Scientist: The target is thioredoxin from Orientia: MTKNIIEINDEENFKQEVLLSKNKLILVDFYADWCGPCRQLSPILVEISEELSDKIKIVKINIEKNVQVATDFKIQSIPTLILFSNGDAVSREVGGKSKQDIIDWISNYVTPYK

The starting antibody Fv, numbered sequentially along each chain, is: VH: QVQLQESGPGLVKPSETLSLTCTVSGFSGKFQRNHWVRQAPGKGLEWLGVILDDGLTSYNTPFTSRLTISVDTSKNQFSLKLSSVTAADTAVYYCARTGGESDPHWGQGTLVTVSS VL: EIVLTQSPDFQSVTPKEKVTITCRASQSVSVNLHWYQQKPDQSPKLLIKHINTLASGIPSRFSGSGSGTDFTLTINSLEAEDAATYYCQQSNFDLSTFGQGTKLEIK

Backbone model:
């Protein structure tokens, strides 16, 4: 069964899937298993990944299992969503968000084709 | 508060190796990018290359045969070696550090002159 | 290899006027297009990141726009202190390039 959202398991995986990823916008969901709003966000992200599959790649990272990454990106509350473009963190949104708010946010960073 | 300082010889003879070190104070984080950029007198900015704190490098194409960038996280330093220099390599050399959502930090620059 | 071409190379302007500098990329750079200001004998200073986001401490008279391959830095109501050379930069994890620069002088 193919999953639309990639789970990050270690620092090398984060580097390969997020930092070295090119030509595609990467949405990273920082979460923890105990986080109720994070669990409510998860199915919303699945819907977005399906609807915007040609524009974005969605990645999840558990902050308790990936402490150094969470520290480096100054994750102070969860859920936190960060958009990456060609290895740069370009914007973040903190807290639970509606599907439409997330789509609107993403649309600001999607480069139109000519 | 992150601060960067370039250091190294200001004069290098032709055909020798230019060697510079950037010392980072306030260094933190593992996923930051460490850059070298230069500017010949009266000219524009030229990106040379980048190194991650884990040692992964990428160099601007014209420099791939002459440039080595290295990092020593135990000393909070990263370094540049440019071999076989000519007068065309005379420039102000800047180090810079980027990453996360914070704005980049730049060193003050150091002039390196290639002359006999 | 991504080449950034700025226009104009040089511009002499009167204070309070609106200034526009363009940057054209040889291929699409997504949102990874930035603008720097450099004054004589100083390090480059980030003005605008990711096309249109003001860097910390930068006055609101600076703005950026564009998409795809065509980008613009705008200075609304030029101040005397804005005399400098301006560079666009594209950033990619493994490669970065700068435009050739645009020098602004004050009349």

All structures and outcomes here reflect a model's predictions rather than laboratory measurements.

What does the first step, heavy E101->L / light V31->D, do?

Colleague: Heavy E101 forms a salt bridge with target R92, and light V31 rests on target Y109. The pair is predicted to diminish binding sharply. No reliable pose emerges, and either substitution could be responsible.

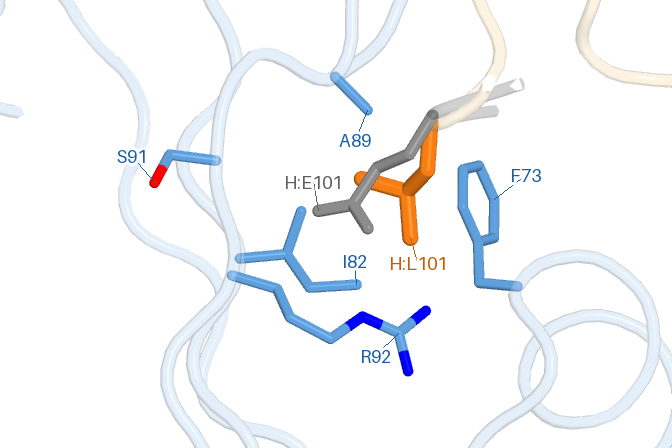
Heavy E101->L near target A89 and R92, with the old side chain gray, the new one orange and target residues blue. Dashes in these pictures mark polar contacts in a single prediction; some don't hold up in repeat predictions, and the text doesn't count them.

Scientist: What about heavy F31->R / light S30->R?

Colleague: Heavy F31 sits among target F14, L19, V69 and F73, while light S30 hydrogen-bonds to target S85. Predicted affinity is far lower, with no dependable pose. A charge may suit that hydrophobic patch poorly, though the two effects are not separated.

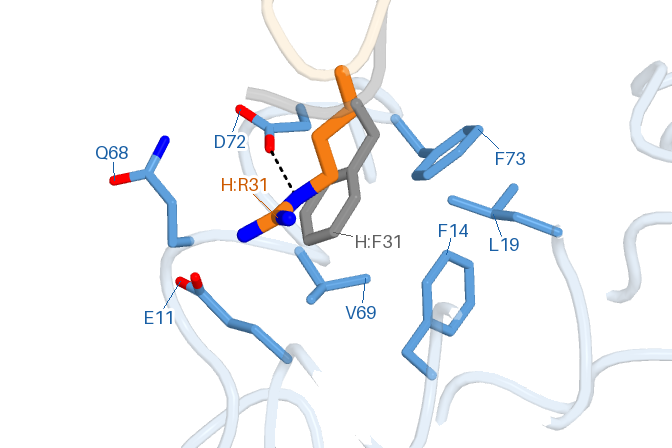
Heavy F31->R among target F14, L19, V69 and F73.

Scientist: And heavy F31->G alone?

Colleague: This removes the ring from the same patch. Predicted affinity decreases steeply, and the antibody's placement becomes uncertain. The ring is probably an anchor, although glycine may also loosen the loop.

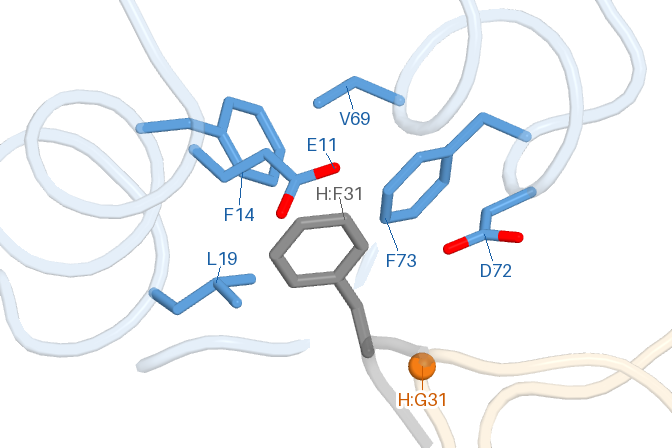
Heavy F31->G, laid onto the parent's pose, with target F14, L19 and F73.

Scientist: How does heavy L52->S / light S91->N fare?

Colleague: Heavy L52 grazes target K15, and light S91 hydrogen-bonds to target D88. The variant is far inferior by the score. Without a trustworthy pose, a disturbed hydrogen bond cannot be told apart from a change in loop support.

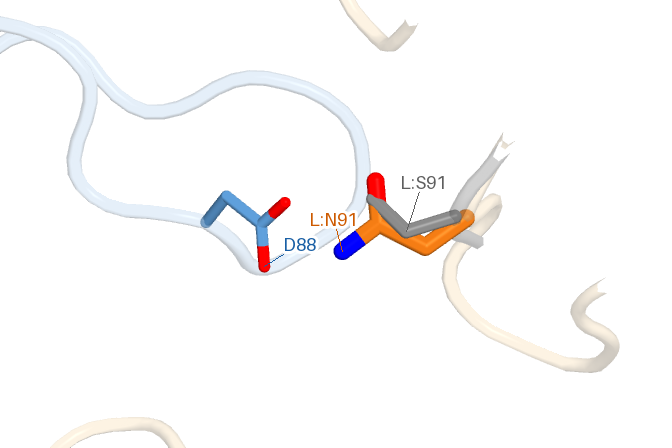
Light S91->N, laid onto the parent's pose, beside target D88.

Scientist: What happens with heavy K30->S / heavy E101->Q?

Colleague: Heavy K30 forms a salt bridge with target E11, as heavy E101 does with target R92. Predicted affinity is lower, and the pose is unresolved. Losing either charge pair could contribute.

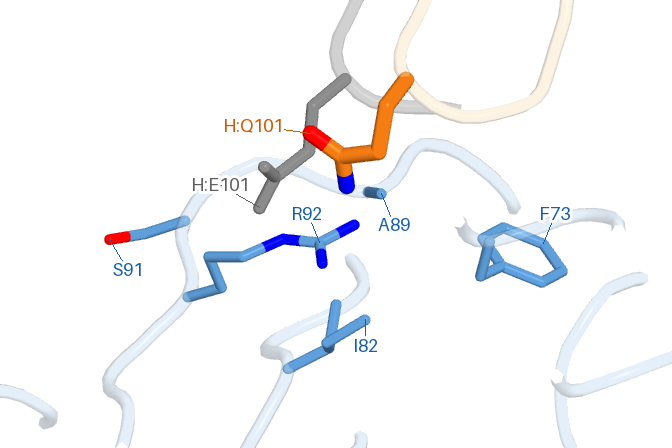
Heavy E101->Q near target A89 and R92.

Scientist: And light N32->L / light N92->Y?

Colleague: Light N32 hydrogen-bonds to target S85, N86 and D88, while light N92 only brushes target N86. This step is predicted to diminish binding. No firm pose results, but leucine's side chain cannot make those hydrogen bonds, and tyrosine's bulk may also matter.

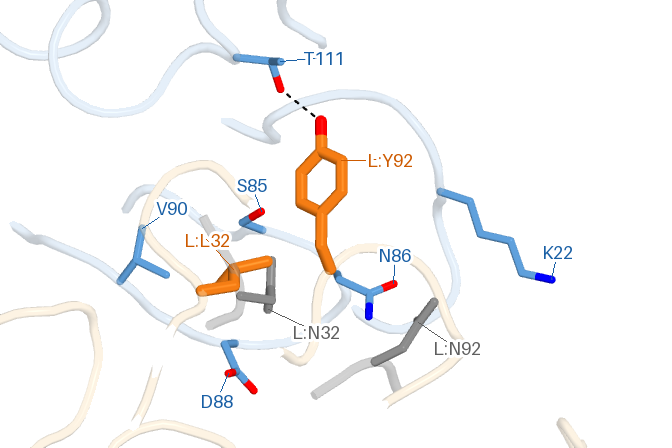
Light N32->L / light N92->Y with target S85, N86 and D88.

Scientist: What comes of heavy G29->Q / heavy K30->Y?

Colleague: Heavy G29 lightly contacts target Q68 and D72. Heavy K30 pairs with target E11 and makes a backbone hydrogen bond to target D72. Predicted affinity is much lower, with no settled pose. The lost charge or the lost flexibility of glycine could be the cause.

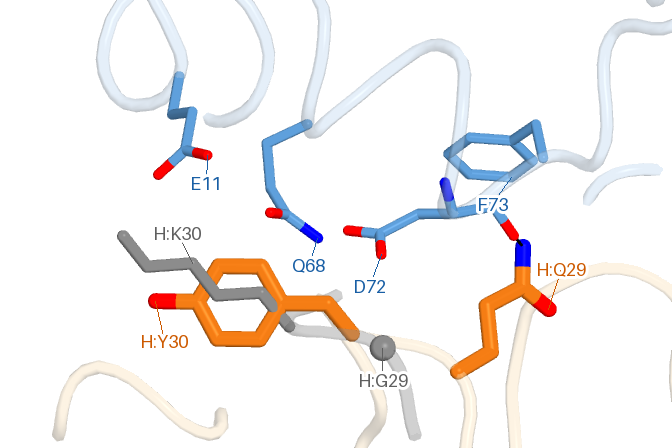
Heavy G29->Q / heavy K30->Y near target E11, Q68 and D72.

Scientist: What does heavy E101->V do by itself?

Colleague: The glutamate lies against target A89 and pairs with target R92. Valine is inferior by the score and leaves the pose in doubt. A branched, nonpolar side chain may be a poor neighbor for that arginine.

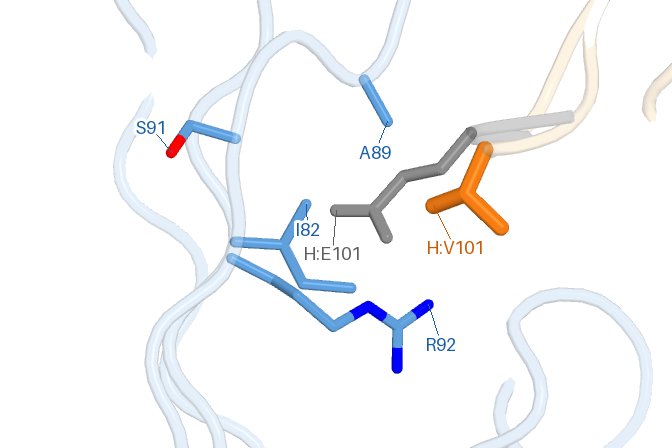
Heavy E101->V beside target A89 and R92.

Scientist: And heavy D54->N?

Colleague: Heavy D54, in CDR-H2, forms a salt bridge with target K15 but also lies near the like charge of target E12. Predicted affinity decreases greatly, and no reliable pose remains. The attraction to the lysine probably outweighs any repulsion.

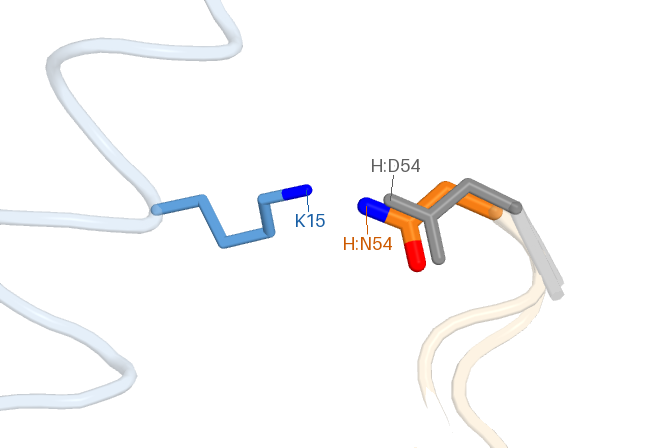
Heavy D54->N beside target K15.

Scientist: How about light S30->L?

Colleague: The parent sequence is still the starting one, where this CDR-L1 serine hydrogen-bonds to target S85. The substitution is predicted to boost binding greatly and is carried forward. Leucine packs against target N23 and K24, plausibly using the nonpolar stretch of the lysine. That apparently offsets the lost hydrogen bond and the lost packing of heavy R33 on target G87 and heavy L56 on target L20.

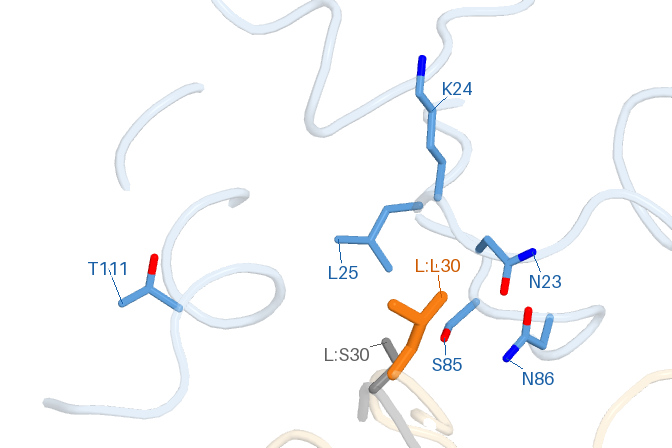
Light S30->L with target N23, K24 and S85.

Scientist: On that parent sequence, what does heavy F31->Y / heavy G100->I do?

Colleague: Heavy F31 occupies the hydrophobic patch around target L19, while heavy G100, in CDR-H3, scarcely reaches target A89. Predicted affinity is higher, and both substitutions join the parent sequence.

Tyrosine hydrogen-bonds to target E11 and D72 while resting on target L19 and F73. Isoleucine nestles against target L19, F73, F84, D88 and A89, with a backbone-to-backbone hydrogen bond to that alanine. Nearby, heavy K30 trades its packing and backbone hydrogen bond for a salt bridge with target D72. Both the new polar bonds and the filled space could help, so neither substitution gets sole credit.

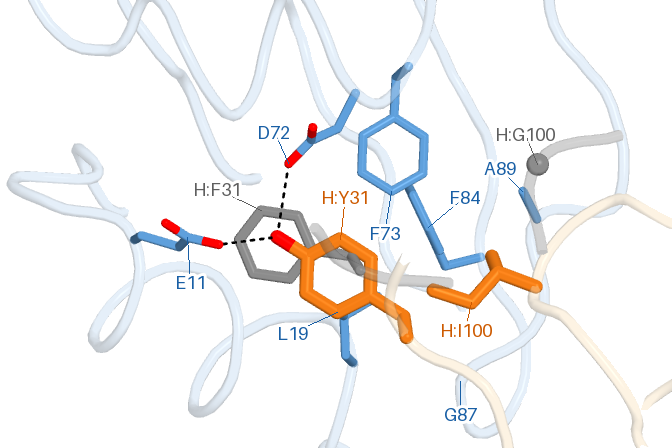
Heavy F31->Y / heavy G100->I among target E11, L19, D72, F73, F84 and A89.

Scientist: What about light D94->Y?

Colleague: Light D94, in CDR-L3, forms a salt bridge with target K22. The variant is inferior to the parent sequence by the score. Tyrosine lies on target L20 instead, and heavy Y31 and R33 lose hydrogen bonds to target D72 and G87, respectively. The added packing seems not to repay the polar losses.

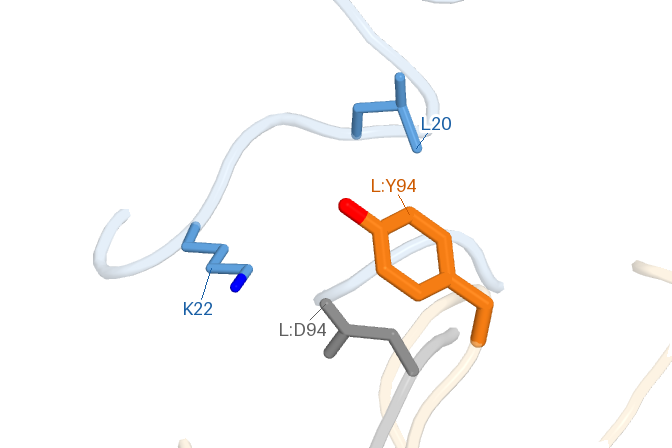
Light D94->Y near target L20 and K22.

Scientist: And heavy E101->N?

Colleague: The glutamate still contacts target A89 and pairs with target R92. Predicted affinity is about the same, so the parent sequence stays. Asparagine only skims target A89, suggesting that the salt bridge is dispensable here. The contrast with valine could reflect asparagine's polarity or the changed parent sequence.

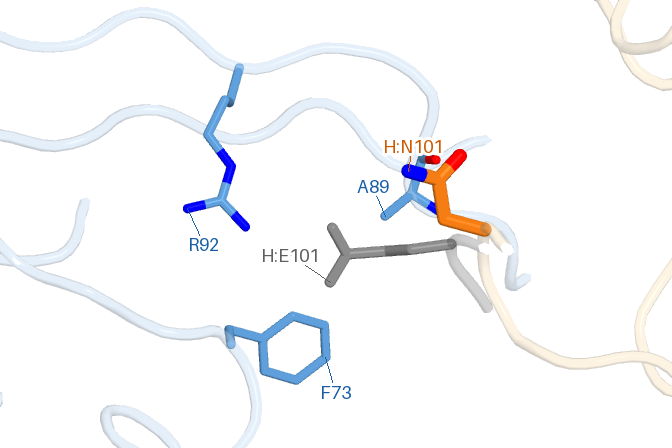
Heavy E101->N with target F73, A89 and R92.

Scientist: What follows from light N92->G?

Colleague: Light N92 now packs against target N86. Predicted affinity decreases. Glycine hardly reaches that residue, and light N32 loses its hydrogen bond to it, as does heavy R33 to target G87. Light N92 may therefore help organize the surrounding polar contacts.

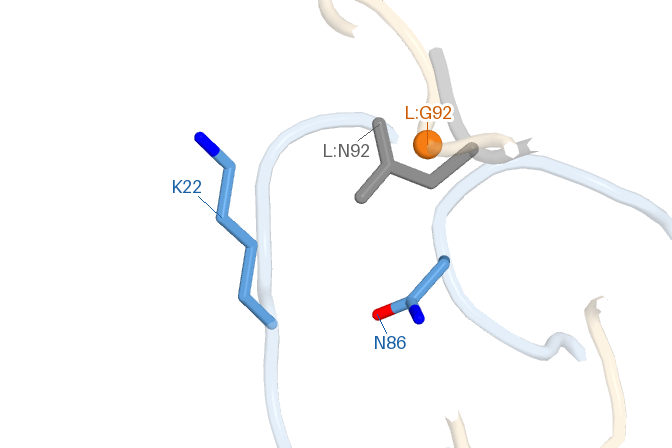
Light N92->G near target K22 and N86.

Scientist: How does heavy D54->Q / light N32->Y fare?

Colleague: Heavy D54 pairs with target K15, and light N32 bonds to target S85, N86 and D88. This step is predicted to diminish binding severely, leaving no credible pose. Charge loss and a disrupted hydrogen-bond network both fit earlier steps, but their shares are unknown.

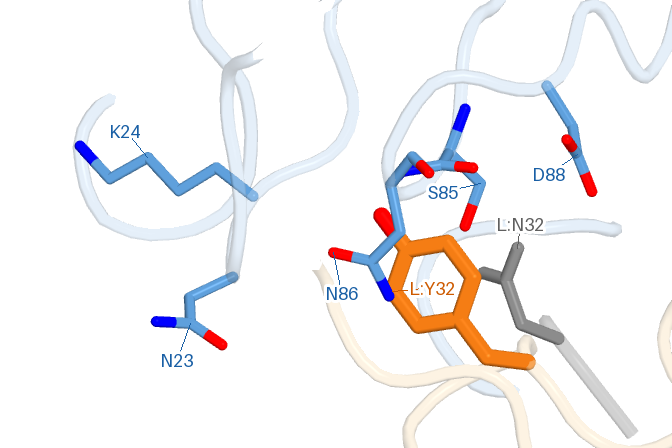
Light N32->Y, laid onto the parent's pose, with target S85, N86 and D88.

Scientist: And light V31->F?

Colleague: The valine sits against target V90 and Y109. Predicted affinity is lower. Phenylalanine keeps target Y109 and gains a backbone hydrogen bond to target S85, but loses target V90. The compact side chain probably fits this spot more closely.

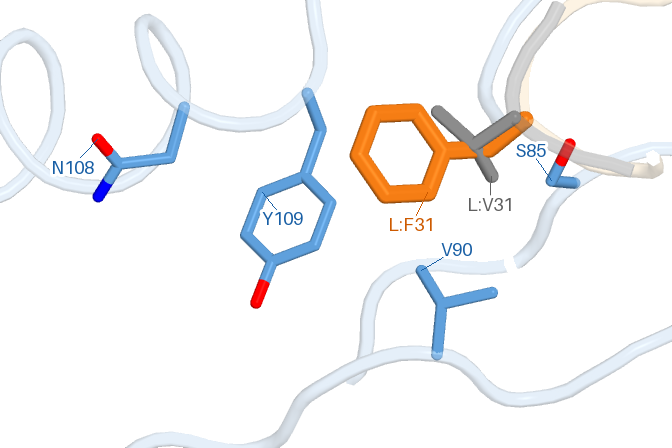
Light V31->F near target S85, V90 and Y109.

Scientist: What does the reversal, light L30->S, do?

Colleague: The leucine rests on target N23 and K24. Predicted affinity is essentially unchanged, and leucine stays. Serine regains its hydrogen bond to target S85. Leucine's earlier advantage may matter less with heavy Y31 and I100 present, though the contacts do not establish why.

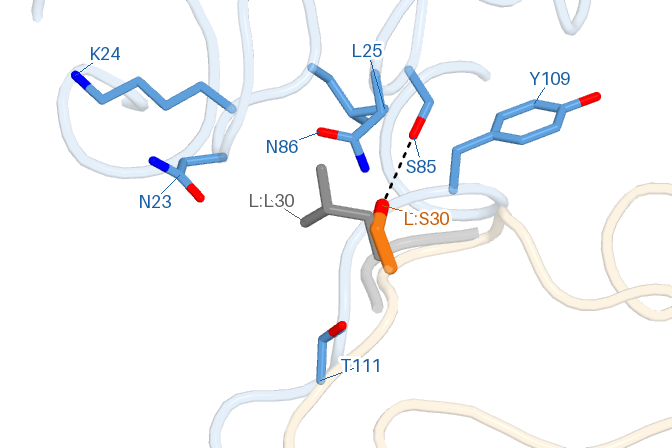
Light L30->S with target N23, K24 and S85.

Scientist: And heavy I100->L?

Colleague: The isoleucine touches target L19, F73, F84, D88 and A89. The variant is about level by the score, so isoleucine is kept. Leucine packs only against target F73 but preserves the backbone bond to target A89, which together may be enough.

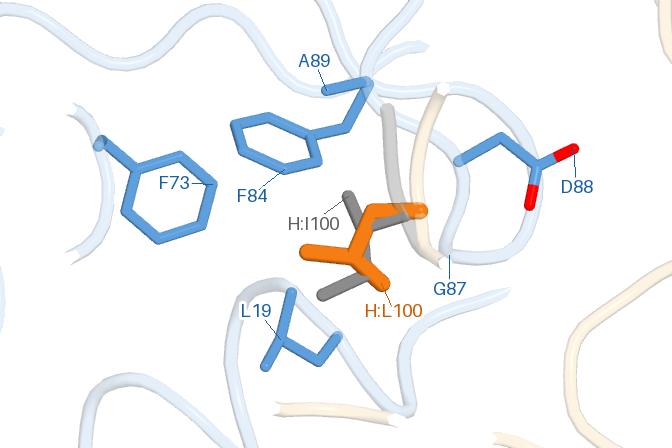
Heavy I100->L among target L19, F73, F84 and A89.

Scientist: Which design comes out best overall?

Colleague: The one with light S30->L / heavy F31->Y / heavy G100->I. Its predicted affinity is far higher than the start's, and its interface is confidently modelled: VH: QVQLQESGPGLVKPSETLSLTCTVSGFSGKYQRNHWVRQAPGKGLEWLGVILDDGLTSYNTPFTSRLTISVDTSKNQFSLKLSSVTAADTAVYYCARTGIESDPHWGQGTLVTVSS VL: EIVLTQSPDFQSVTPKEKVTITCRASQSVLVNLHWYQQKPDQSPKLLIKHINTLASGIPSRFSGSGSGTDFTLTINSLEAEDAATYYCQQSNFDLSTFGQGTKLEIK

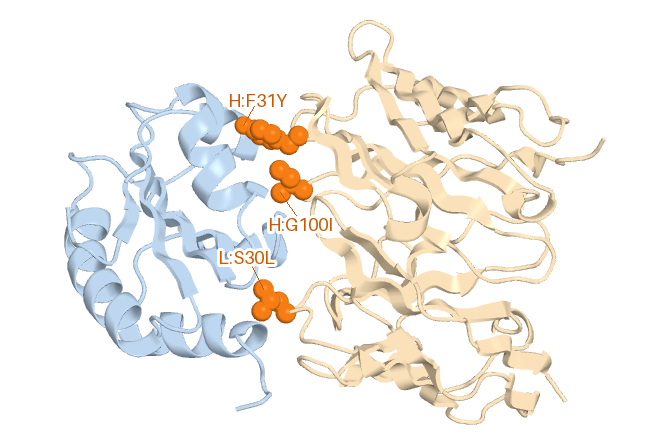
The final complex, with the target pale blue, the binder pale orange and side chains that differ from the start as orange spheres.

Scientist: What does this target want from a binder?

Colleague: The predictions favor covering the patch around target L19 and F73 with an aromatic ring at heavy 31 and isoleucine or leucine at heavy 100. They favor aspartates at heavy 54 and light 94, facing target K15 and K22, and asparagines at light 92 and probably light 32, around target N86. Compact valine suits light 31. Leucine at light 30 helps the starting design, though serine matches it later, and heavy 101 accepts glutamate or asparagine in the final design.

They argue against stripping the ring from heavy 31, removing either aspartate's charge, putting phenylalanine at light 31 or glycine at light 92, and, at least in the starting design, placing valine at heavy 101.